Client: The site I have in mind has an arginine on a loop, next to a patch of leucines. It belongs to the ribonuclease VapC from Spirosoma, and I have a 74-residue minibinder to set against it.

The target sequence is MTNPSGLFVDTNALIRLLEGDELVITLLSDRLVYASVITEMEMQCKANQPTEERKLIKSLLNDCIIIELTPQVKLEAIKIRRTTRMKLMDSIVAASARFHGLPIVTGDNAFERVAHLDLILLPPR

The starting binder is QEEEEETREQPRRARERLRNSPRIYFIVPSSEDDDDDGDFWFRIVIRNGDVTEEVRFNVEEFRDFLDDLLAARQ

Computed backbone of the complex, before any changes:
């Protein structure tokens, strides 16, 4: 037990936070927020992003605890992919949350297929 | 944990399956406007084996529930 409690988010949940979604703001306020290295990369890979937007994204990610793709997370992701048919990137996100015992906040109902993963499923937009 | 999965006799696997089965799904209808105007309402789906239970919360009740959930996961 090495991580303090908090909530894990995927990329779409963080985008909703940046857009001011009241539900996501309420869920994440005054809590530790964790994200996968996959999300860290995805948020920063967009071509033609204005410099001011890139700075805002980097500041947000600096406020997150980033879960790296360690050997343990990698093995967990392989198990999840083999048992659920999830895409590999989604399996890594799910593995990052599940290995560390963190509930995940997401709009993607595909995560329902992951056993032993607590899920906070956001409504559709 | 290994010990949970290695334990095979006590009350034991049946109870652990029941206690370890519940996954909490929070589903919020985006357009549901009931008799209470202006509030966001959350559905919580609690799975315990084959049983599904739904509970409705407003935003503040949901935060309180989530605080309890996170504390219990410690």
């Amino acid at each position: 037990m090495t991580n303090p409690s908090g909530l894990f988010v995927d990329t779409n949940a963080l985008i909703r936070l940046l857009e001011g979604d009241e539900l996501v703001i309420t869920l994440l306020s005054d809590r530790l927020v964790y994200a996968s290295v996959i999300t860290e990369m995805e948020m920063q890979c967009k071509a033609n992003q204005p410099t001011e937007e890139r700075k805002l994204i980097k500041s947000l990610l600096n406020d997150c605890i980033i879960i790296e793709l360690t050997p343990q997370v990698k093995l967990e992701a392989i198990k999840i992919r083999r048992t659920t048919r999830m895409k590999l990137m989604d399996s890594i996100v799910a593995a990052s949350a599940r290995f560390h015992g963190l509930p995940i906040v997401t709009g993607d109902n595909a995560f329902e297929r992951v056993a032993h993963l607590d899920l906070i499923l956001l409504p559709p937009r | 944990q290994e010990e949970e999965e290695e334990t095979r006799e006590q009350p034991r696997r049946a109870r652990e399956r029941l206690r370890n089965s519940p996954r909490i799904y929070f589903i919020v209808p985006s357009s549901e406007d009931d008799d209470d105007d202006g509030d966001f309402w959350f559905r919580i789906v609690i799975r315990n084996g084959d049983v599904t239970e739904e509970v409705r919360f407003n935003v503040e009740e949901f935060r309180d529930f989530l605080d309890d959930l996170l504390a219990a996961r410690q």

Consultant: That arginine is the target's R31, and it forms a salt bridge with D67 in the binder's third helix. The same helix covers the target's L27 and P103 and reaches its D118, while the binder's first strand lies against target L119. Every structure and outcome here is computed, not measured.

Client: The first trial is Q74->T, at the binder's tip, where the glutamine has no steady partner on the target.

Consultant: It ranks level with the start, which remains the current lead. Threonine finds no lasting contact either, so there is probably little at stake.

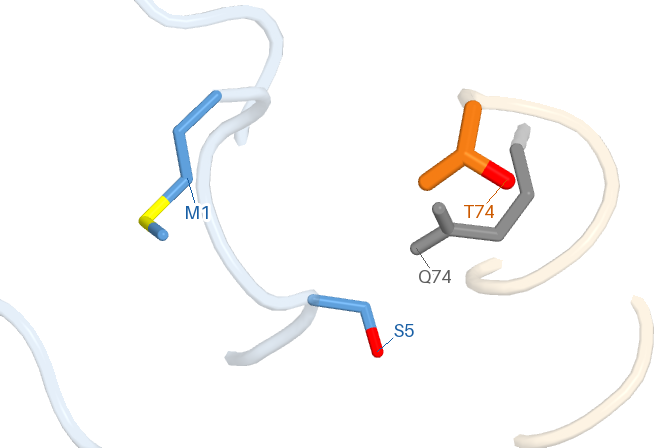
Q74->T near target M1 and S5, with the old side chain in gray, the new one in orange and target residues in blue. In every panel, a dashed line is a polar contact in that particular model; only those that persist from model to model count as bonds in the text.

Client: What about L66->M? That helix leucine rests against target L27 and R31.

Consultant: The ranking holds steady, and the leucine stays. Methionine reaches target L7 and I120 instead, and binder R23 gains a backbone hydrogen bond with target L119. One set of contacts seems to be traded for another of similar worth.

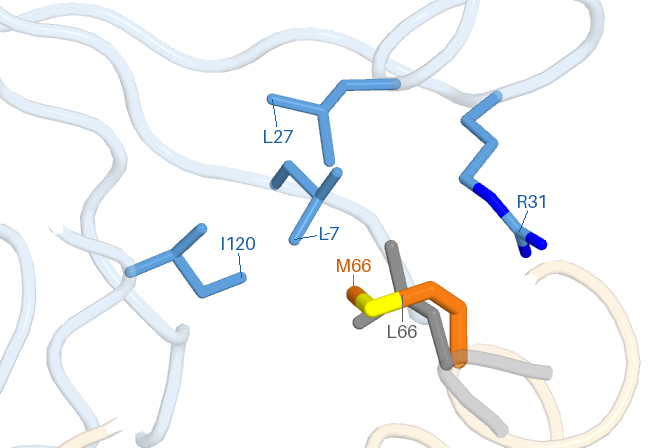
L66->M with target L7, L27, R31 and I120.

Client: And L70->T, where the leucine touches target G6, R31 and P103?

Consultant: No change in stability is predicted, so it is not adopted. Threonine keeps target P103 and picks up S5, suggesting that this spot tolerates a smaller, more polar side chain.

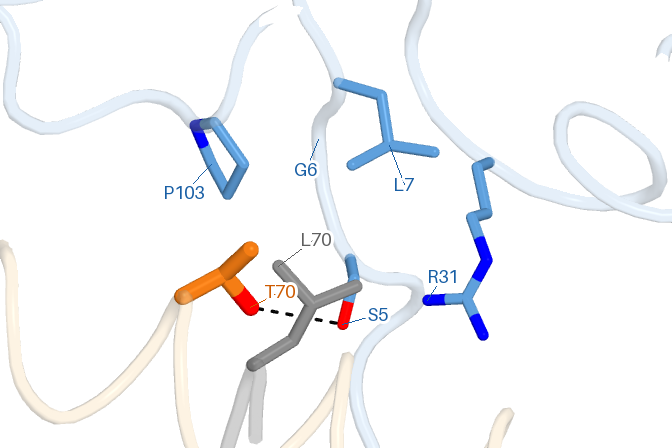
L70->T with target S5, G6, L7, R31 and P103.

Client: V59->I enlarges a helix residue that only grazes target T26.

Consultant: It ranks about the same, and valine stays. Isoleucine does settle against target T26, but that extra contact apparently adds little.

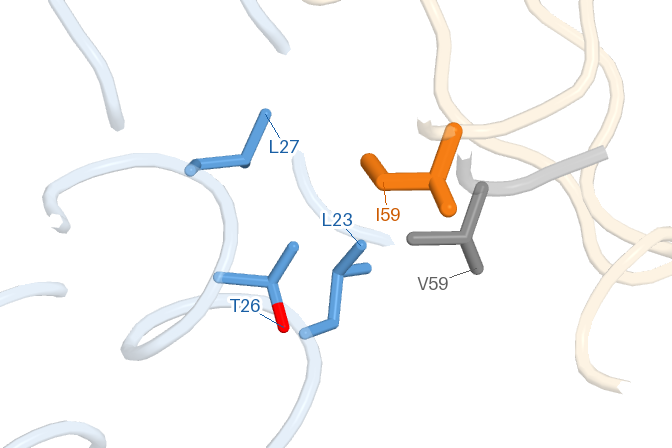
V59->I with target L23, T26 and L27.

Client: How does I24->T/L66->I fare? The strand isoleucine just brushes target L119, and the leucine lies on target L27 and R31.

Consultant: The pair is predicted to stabilize the complex and becomes the current lead. T24 now sits against target L119, which binder Y25 stops touching with its side chain, and I66 keeps the leucine's partners. Binder R23 gains the backbone hydrogen bond with target L119. Threonine suits strands and may help this one line up, but that bond also appears with L66->M to no benefit, and neither substitution can be credited alone.

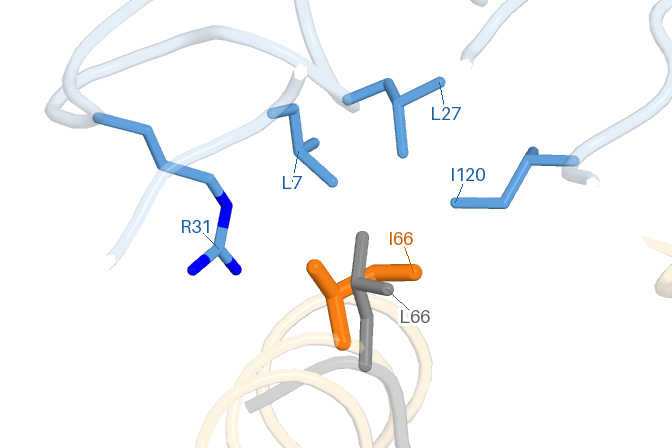
L66->I with target L7, L27, R31 and I120.

Client: E9->R reverses a charge in the binder's second helix, at a position with no regular target contact.

Consultant: The rank does not move appreciably, and the lead is unchanged. Arginine also stays clear of the target. Binder L70 loses touch with target R31, at no evident cost.

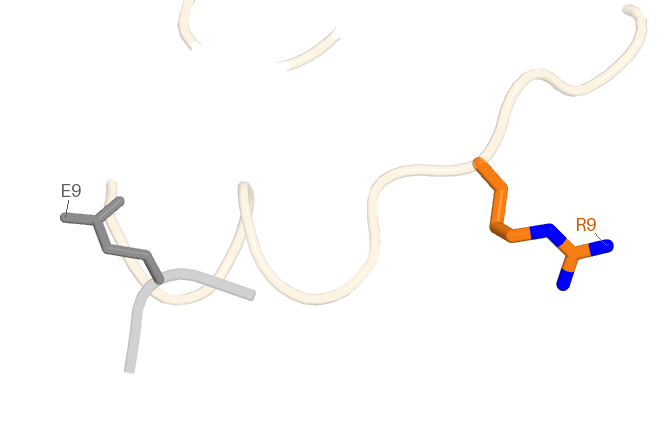
E9->R, with the old binder laid onto the new pose and no target residue near enough to draw.

Client: Take E5->P/L70->I. The glutamate has no stable target contact, and in the current lead the leucine meets target G6, L7, R31 and P103.

Consultant: This ties with the lead and is set aside. The proline stays off the interface, while I70 exchanges target P103 for S5. Position 70 again seems to accept a modest change of shape.

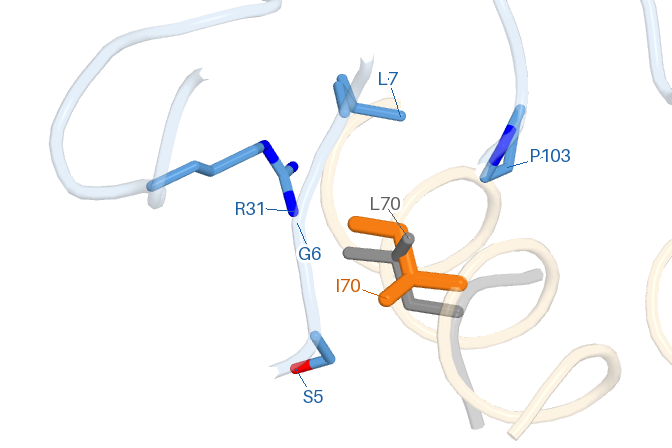
L70->I with target S5, G6, L7, R31 and P103.

Client: What happens with P22->I? That loop proline lightly touches target H116.

Consultant: It ranks lower, so proline stays. Isoleucine holds no steady contact, binder R23 loses its backbone bond with target L119, and binder L70 leaves target R31. Proline's rigid ring may hold the loop in a shape that lets the neighboring backbone pair with the target.

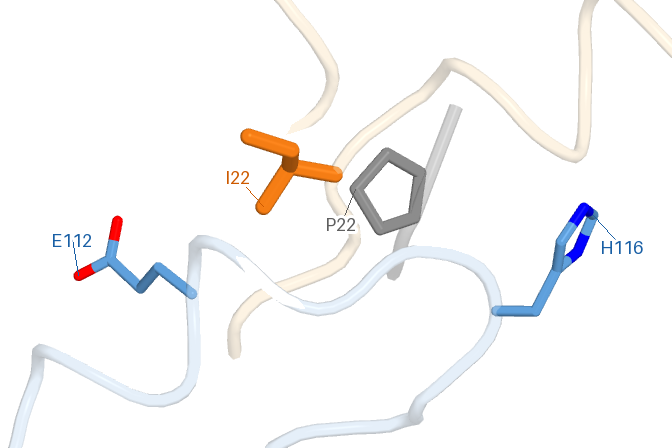
P22->I with target E112 and H116.

Client: Consider F62->Y/D67->V. The phenylalanine lies against target T26 and L27, and the aspartate makes the salt bridge with target R31.

Consultant: Together they are predicted to destabilize the complex severely, and both are dropped. No reliable pose emerges, so there are no new contacts to describe. Valine cannot pair with the arginine's charge, and tyrosine may push a hydroxyl into a greasy patch. Either or both could be responsible.

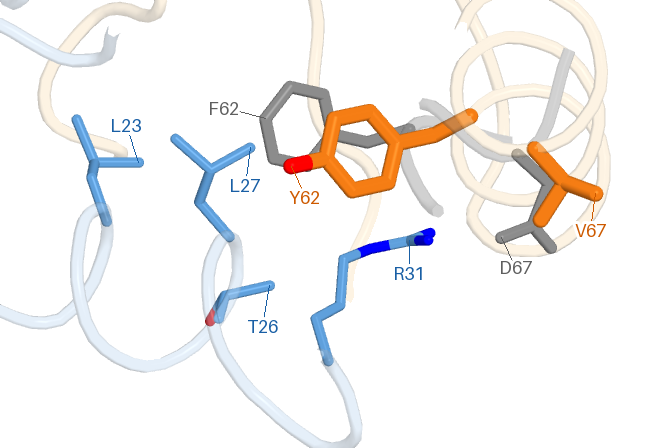
F62->Y/D67->V with target L23, T26, L27 and R31.

Client: R23->G removes the side chain from the loop residue whose backbone bonds to target L119.

Consultant: The glycine version ranks higher and takes over as the current lead. It keeps that bond and adds one from its backbone to target D118. Binder Y25 gains contact with target D118 and binder I66 with target L7, though binder L69 leaves target I120 and binder L70 leaves target R31. Glycine's small size and conformational freedom probably let the loop fit closer to the target.

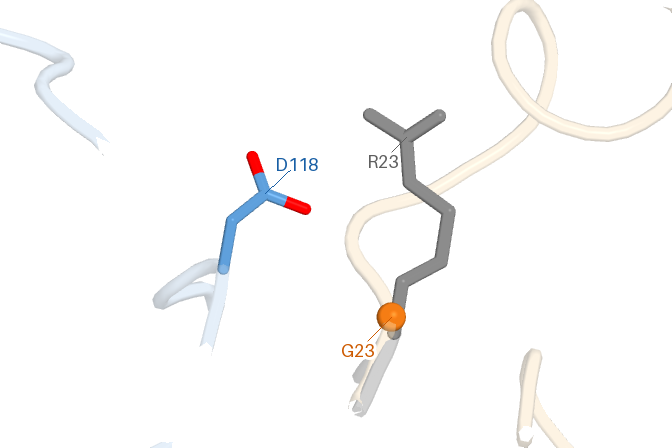
R23->G with target D118.

Client: And V28->S, in the binder's first strand? The valine makes no consistent contact with the target.

Consultant: The predictions have it stabilizing the complex, so S28 joins the lead. Serine only skims target L23 and P123, while binder P29 loses target P123 and binder I66 loses target L7. The contacts do not explain the gain.

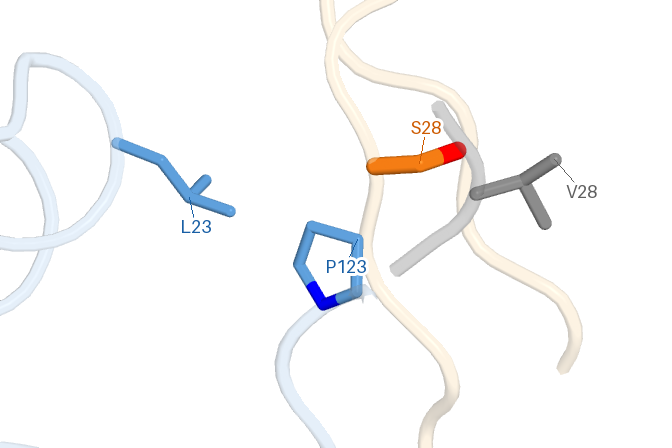
V28->S with target L23 and P123.

Client: In F42->W/L70->I, the phenylalanine on the second strand covers target L23 and T26, and the leucine touches target G6 and P103.

Consultant: That combination ranks below the lead and is not kept. W42 retains only target L23, and I70 sits by target S5, G6 and L7. A few contacts appear elsewhere, but binder P22 loses target L117 and D118, and binder F40 loses target E22. Since I70 is tolerated in an earlier pairing, the bulky tryptophan may be shifting the binder, though this trial cannot separate the two.

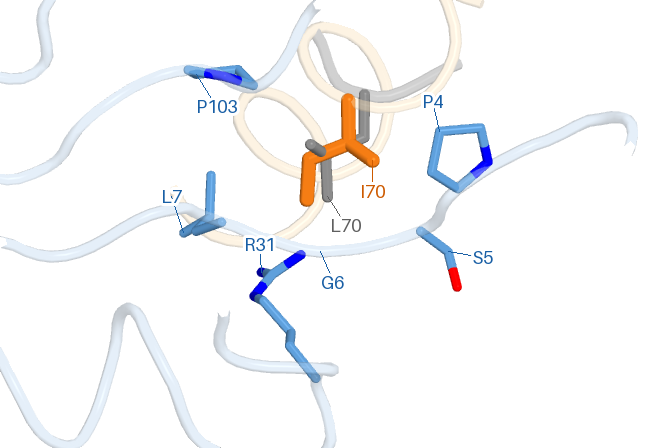
L70->I with target P4, S5, G6, L7, R31 and P103.

Client: What about F42->Y alone, at that same ring over target L23 and T26?

Consultant: Predicted stability is essentially unchanged, so phenylalanine stays. Tyrosine keeps both partners and hydrogen-bonds to target T26, and binder F62 gains target L23. The hydroxyl seems to fit, but its bond may only replace one with water.

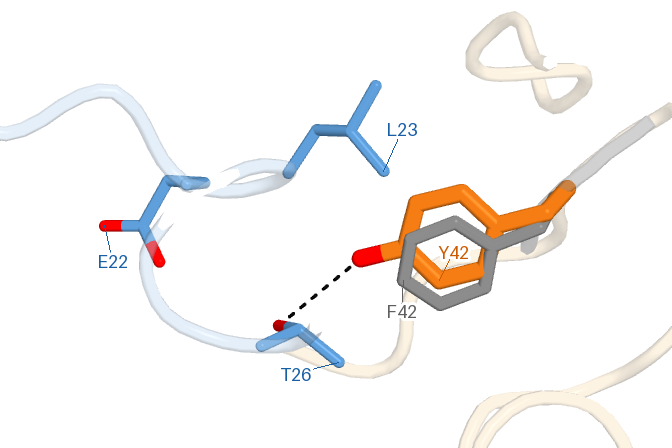
F42->Y with target E22, L23 and T26.

Client: T24->L/F40->W changes the threonine against target L119 and a loop phenylalanine against target E22.

Consultant: It ranks far lower, and the lead stands. L24 hardly reaches target L119, while W40 spreads over target E22, L23 and T26. Binder F42 loses target T26, and binder P22 loses target L117 and D118. Tryptophan may crowd its neighbor, or leucine may suit the strand poorly; their shares are unknown.

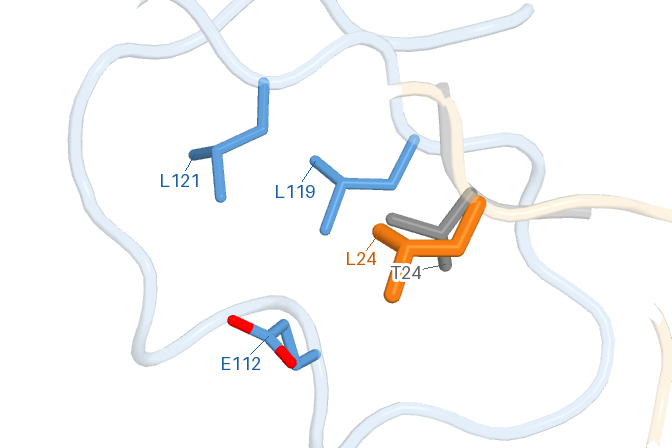
T24->L with target E112, L119 and L121.

Client: How about L69->I, where the helix leucine leans on target P103?

Consultant: This substitution is predicted to destabilize the complex and is left out. Isoleucine makes only glancing contact with target P103 and D118. Binder I66 gains target L7, and binder R63 stops resting on target T26. Branching nearer the backbone probably leaves isoleucine short of the surface that leucine reaches.

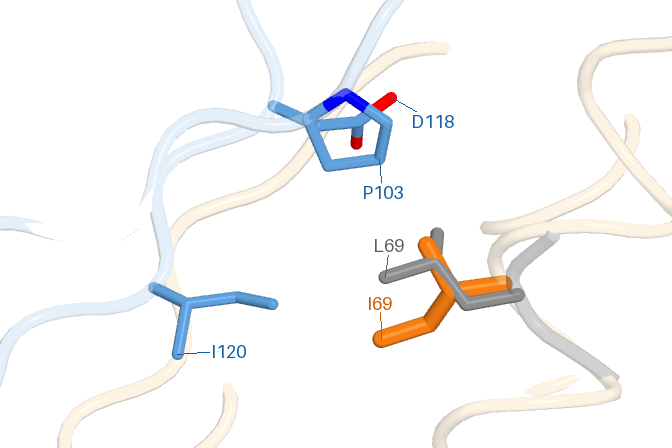
L69->I with target P103, D118 and I120.

Client: A14->I is in the second helix, where the alanine has no persistent target contact.

Consultant: It ranks alongside the lead without replacing it. Isoleucine is also out of the target's reach. Binder R63 again stops resting on target T26, so that contact seems dispensable.

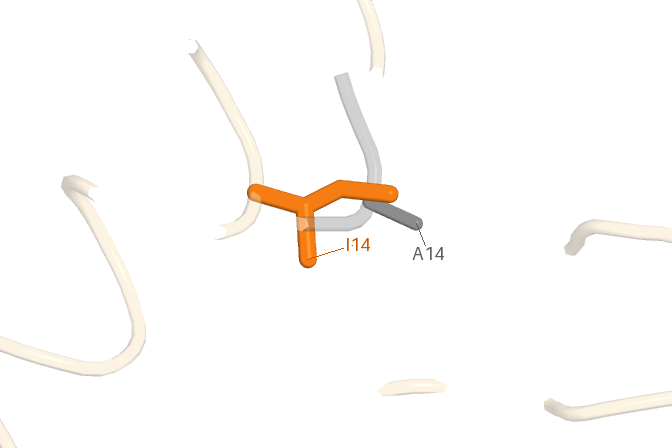
A14->I, with no target residue near enough to draw.

Client: And L70->R/R73->P? The leucine touches target G6 and P103, and the arginine lies against target D118 in a salt bridge.

Consultant: A large destabilization is predicted, and neither is carried forward. The binder has no dependable pose. Proline removes the charge pairing and may break the helix end, while R70 brings a long, positive side chain near target R31. Those are possible causes, and neither is isolated.

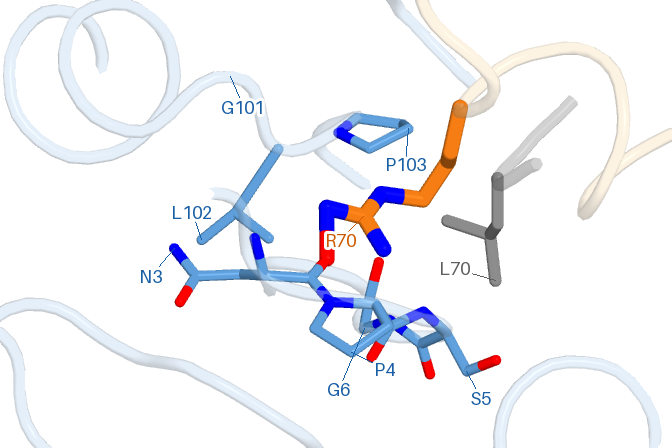
L70->R with target N3, P4, S5, G6, G101, L102 and P103.

Client: Which design comes out best overall?

Consultant: The one carrying R23->G/I24->T/V28->S/L66->I. It ranks far higher than the start, and its interface is predicted with confidence.

Its sequence is QEEEEETREQPRRARERLRNSPGTYFISPSSEDDDDDGDFWFRIVIRNGDVTEEVRFNVEEFRDFIDDLLAARQ

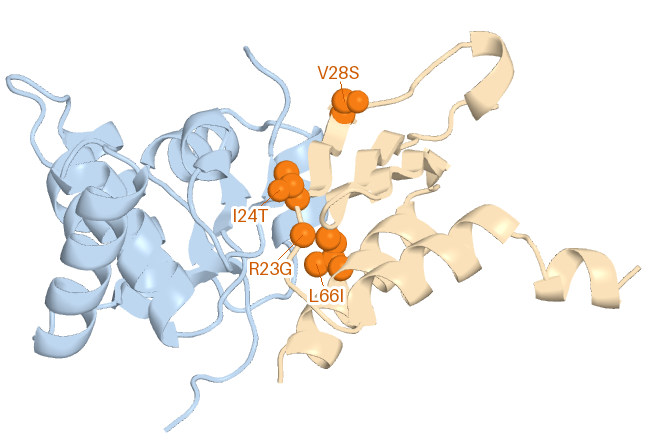
The whole final complex, with the target in pale blue, the binder in pale orange and the side chains that differ from the start as orange spheres.

Client: So what does this target want from a binder?

Consultant: The predictions favor a strand that pairs with the target's edge. Binder G23, Y25 and I27 make backbone hydrogen bonds with target L119 and L121. Proline at binder position 22 and glycine at 23 suit the approach, and the best design has threonine at 24 and serine at 28.

They also favor hydrophobic cover for target L23, T26 and L27, supplied by binder F42, F62 and I66, with tyrosine acceptable at 42. Leucine is preferred to isoleucine at binder position 69, against target P103, while 70 tolerates threonine or isoleucine. At the rim, binder D67 pairs with target R31 and binder R73 with target D118.

The predictions argue against swapping binder P22 for isoleucine, and they give nothing for the substitutions tried away from the interface. Tryptophan at binder position 40 or 42 and the loss of either salt bridge also look best avoided, though each is seen only alongside a second substitution.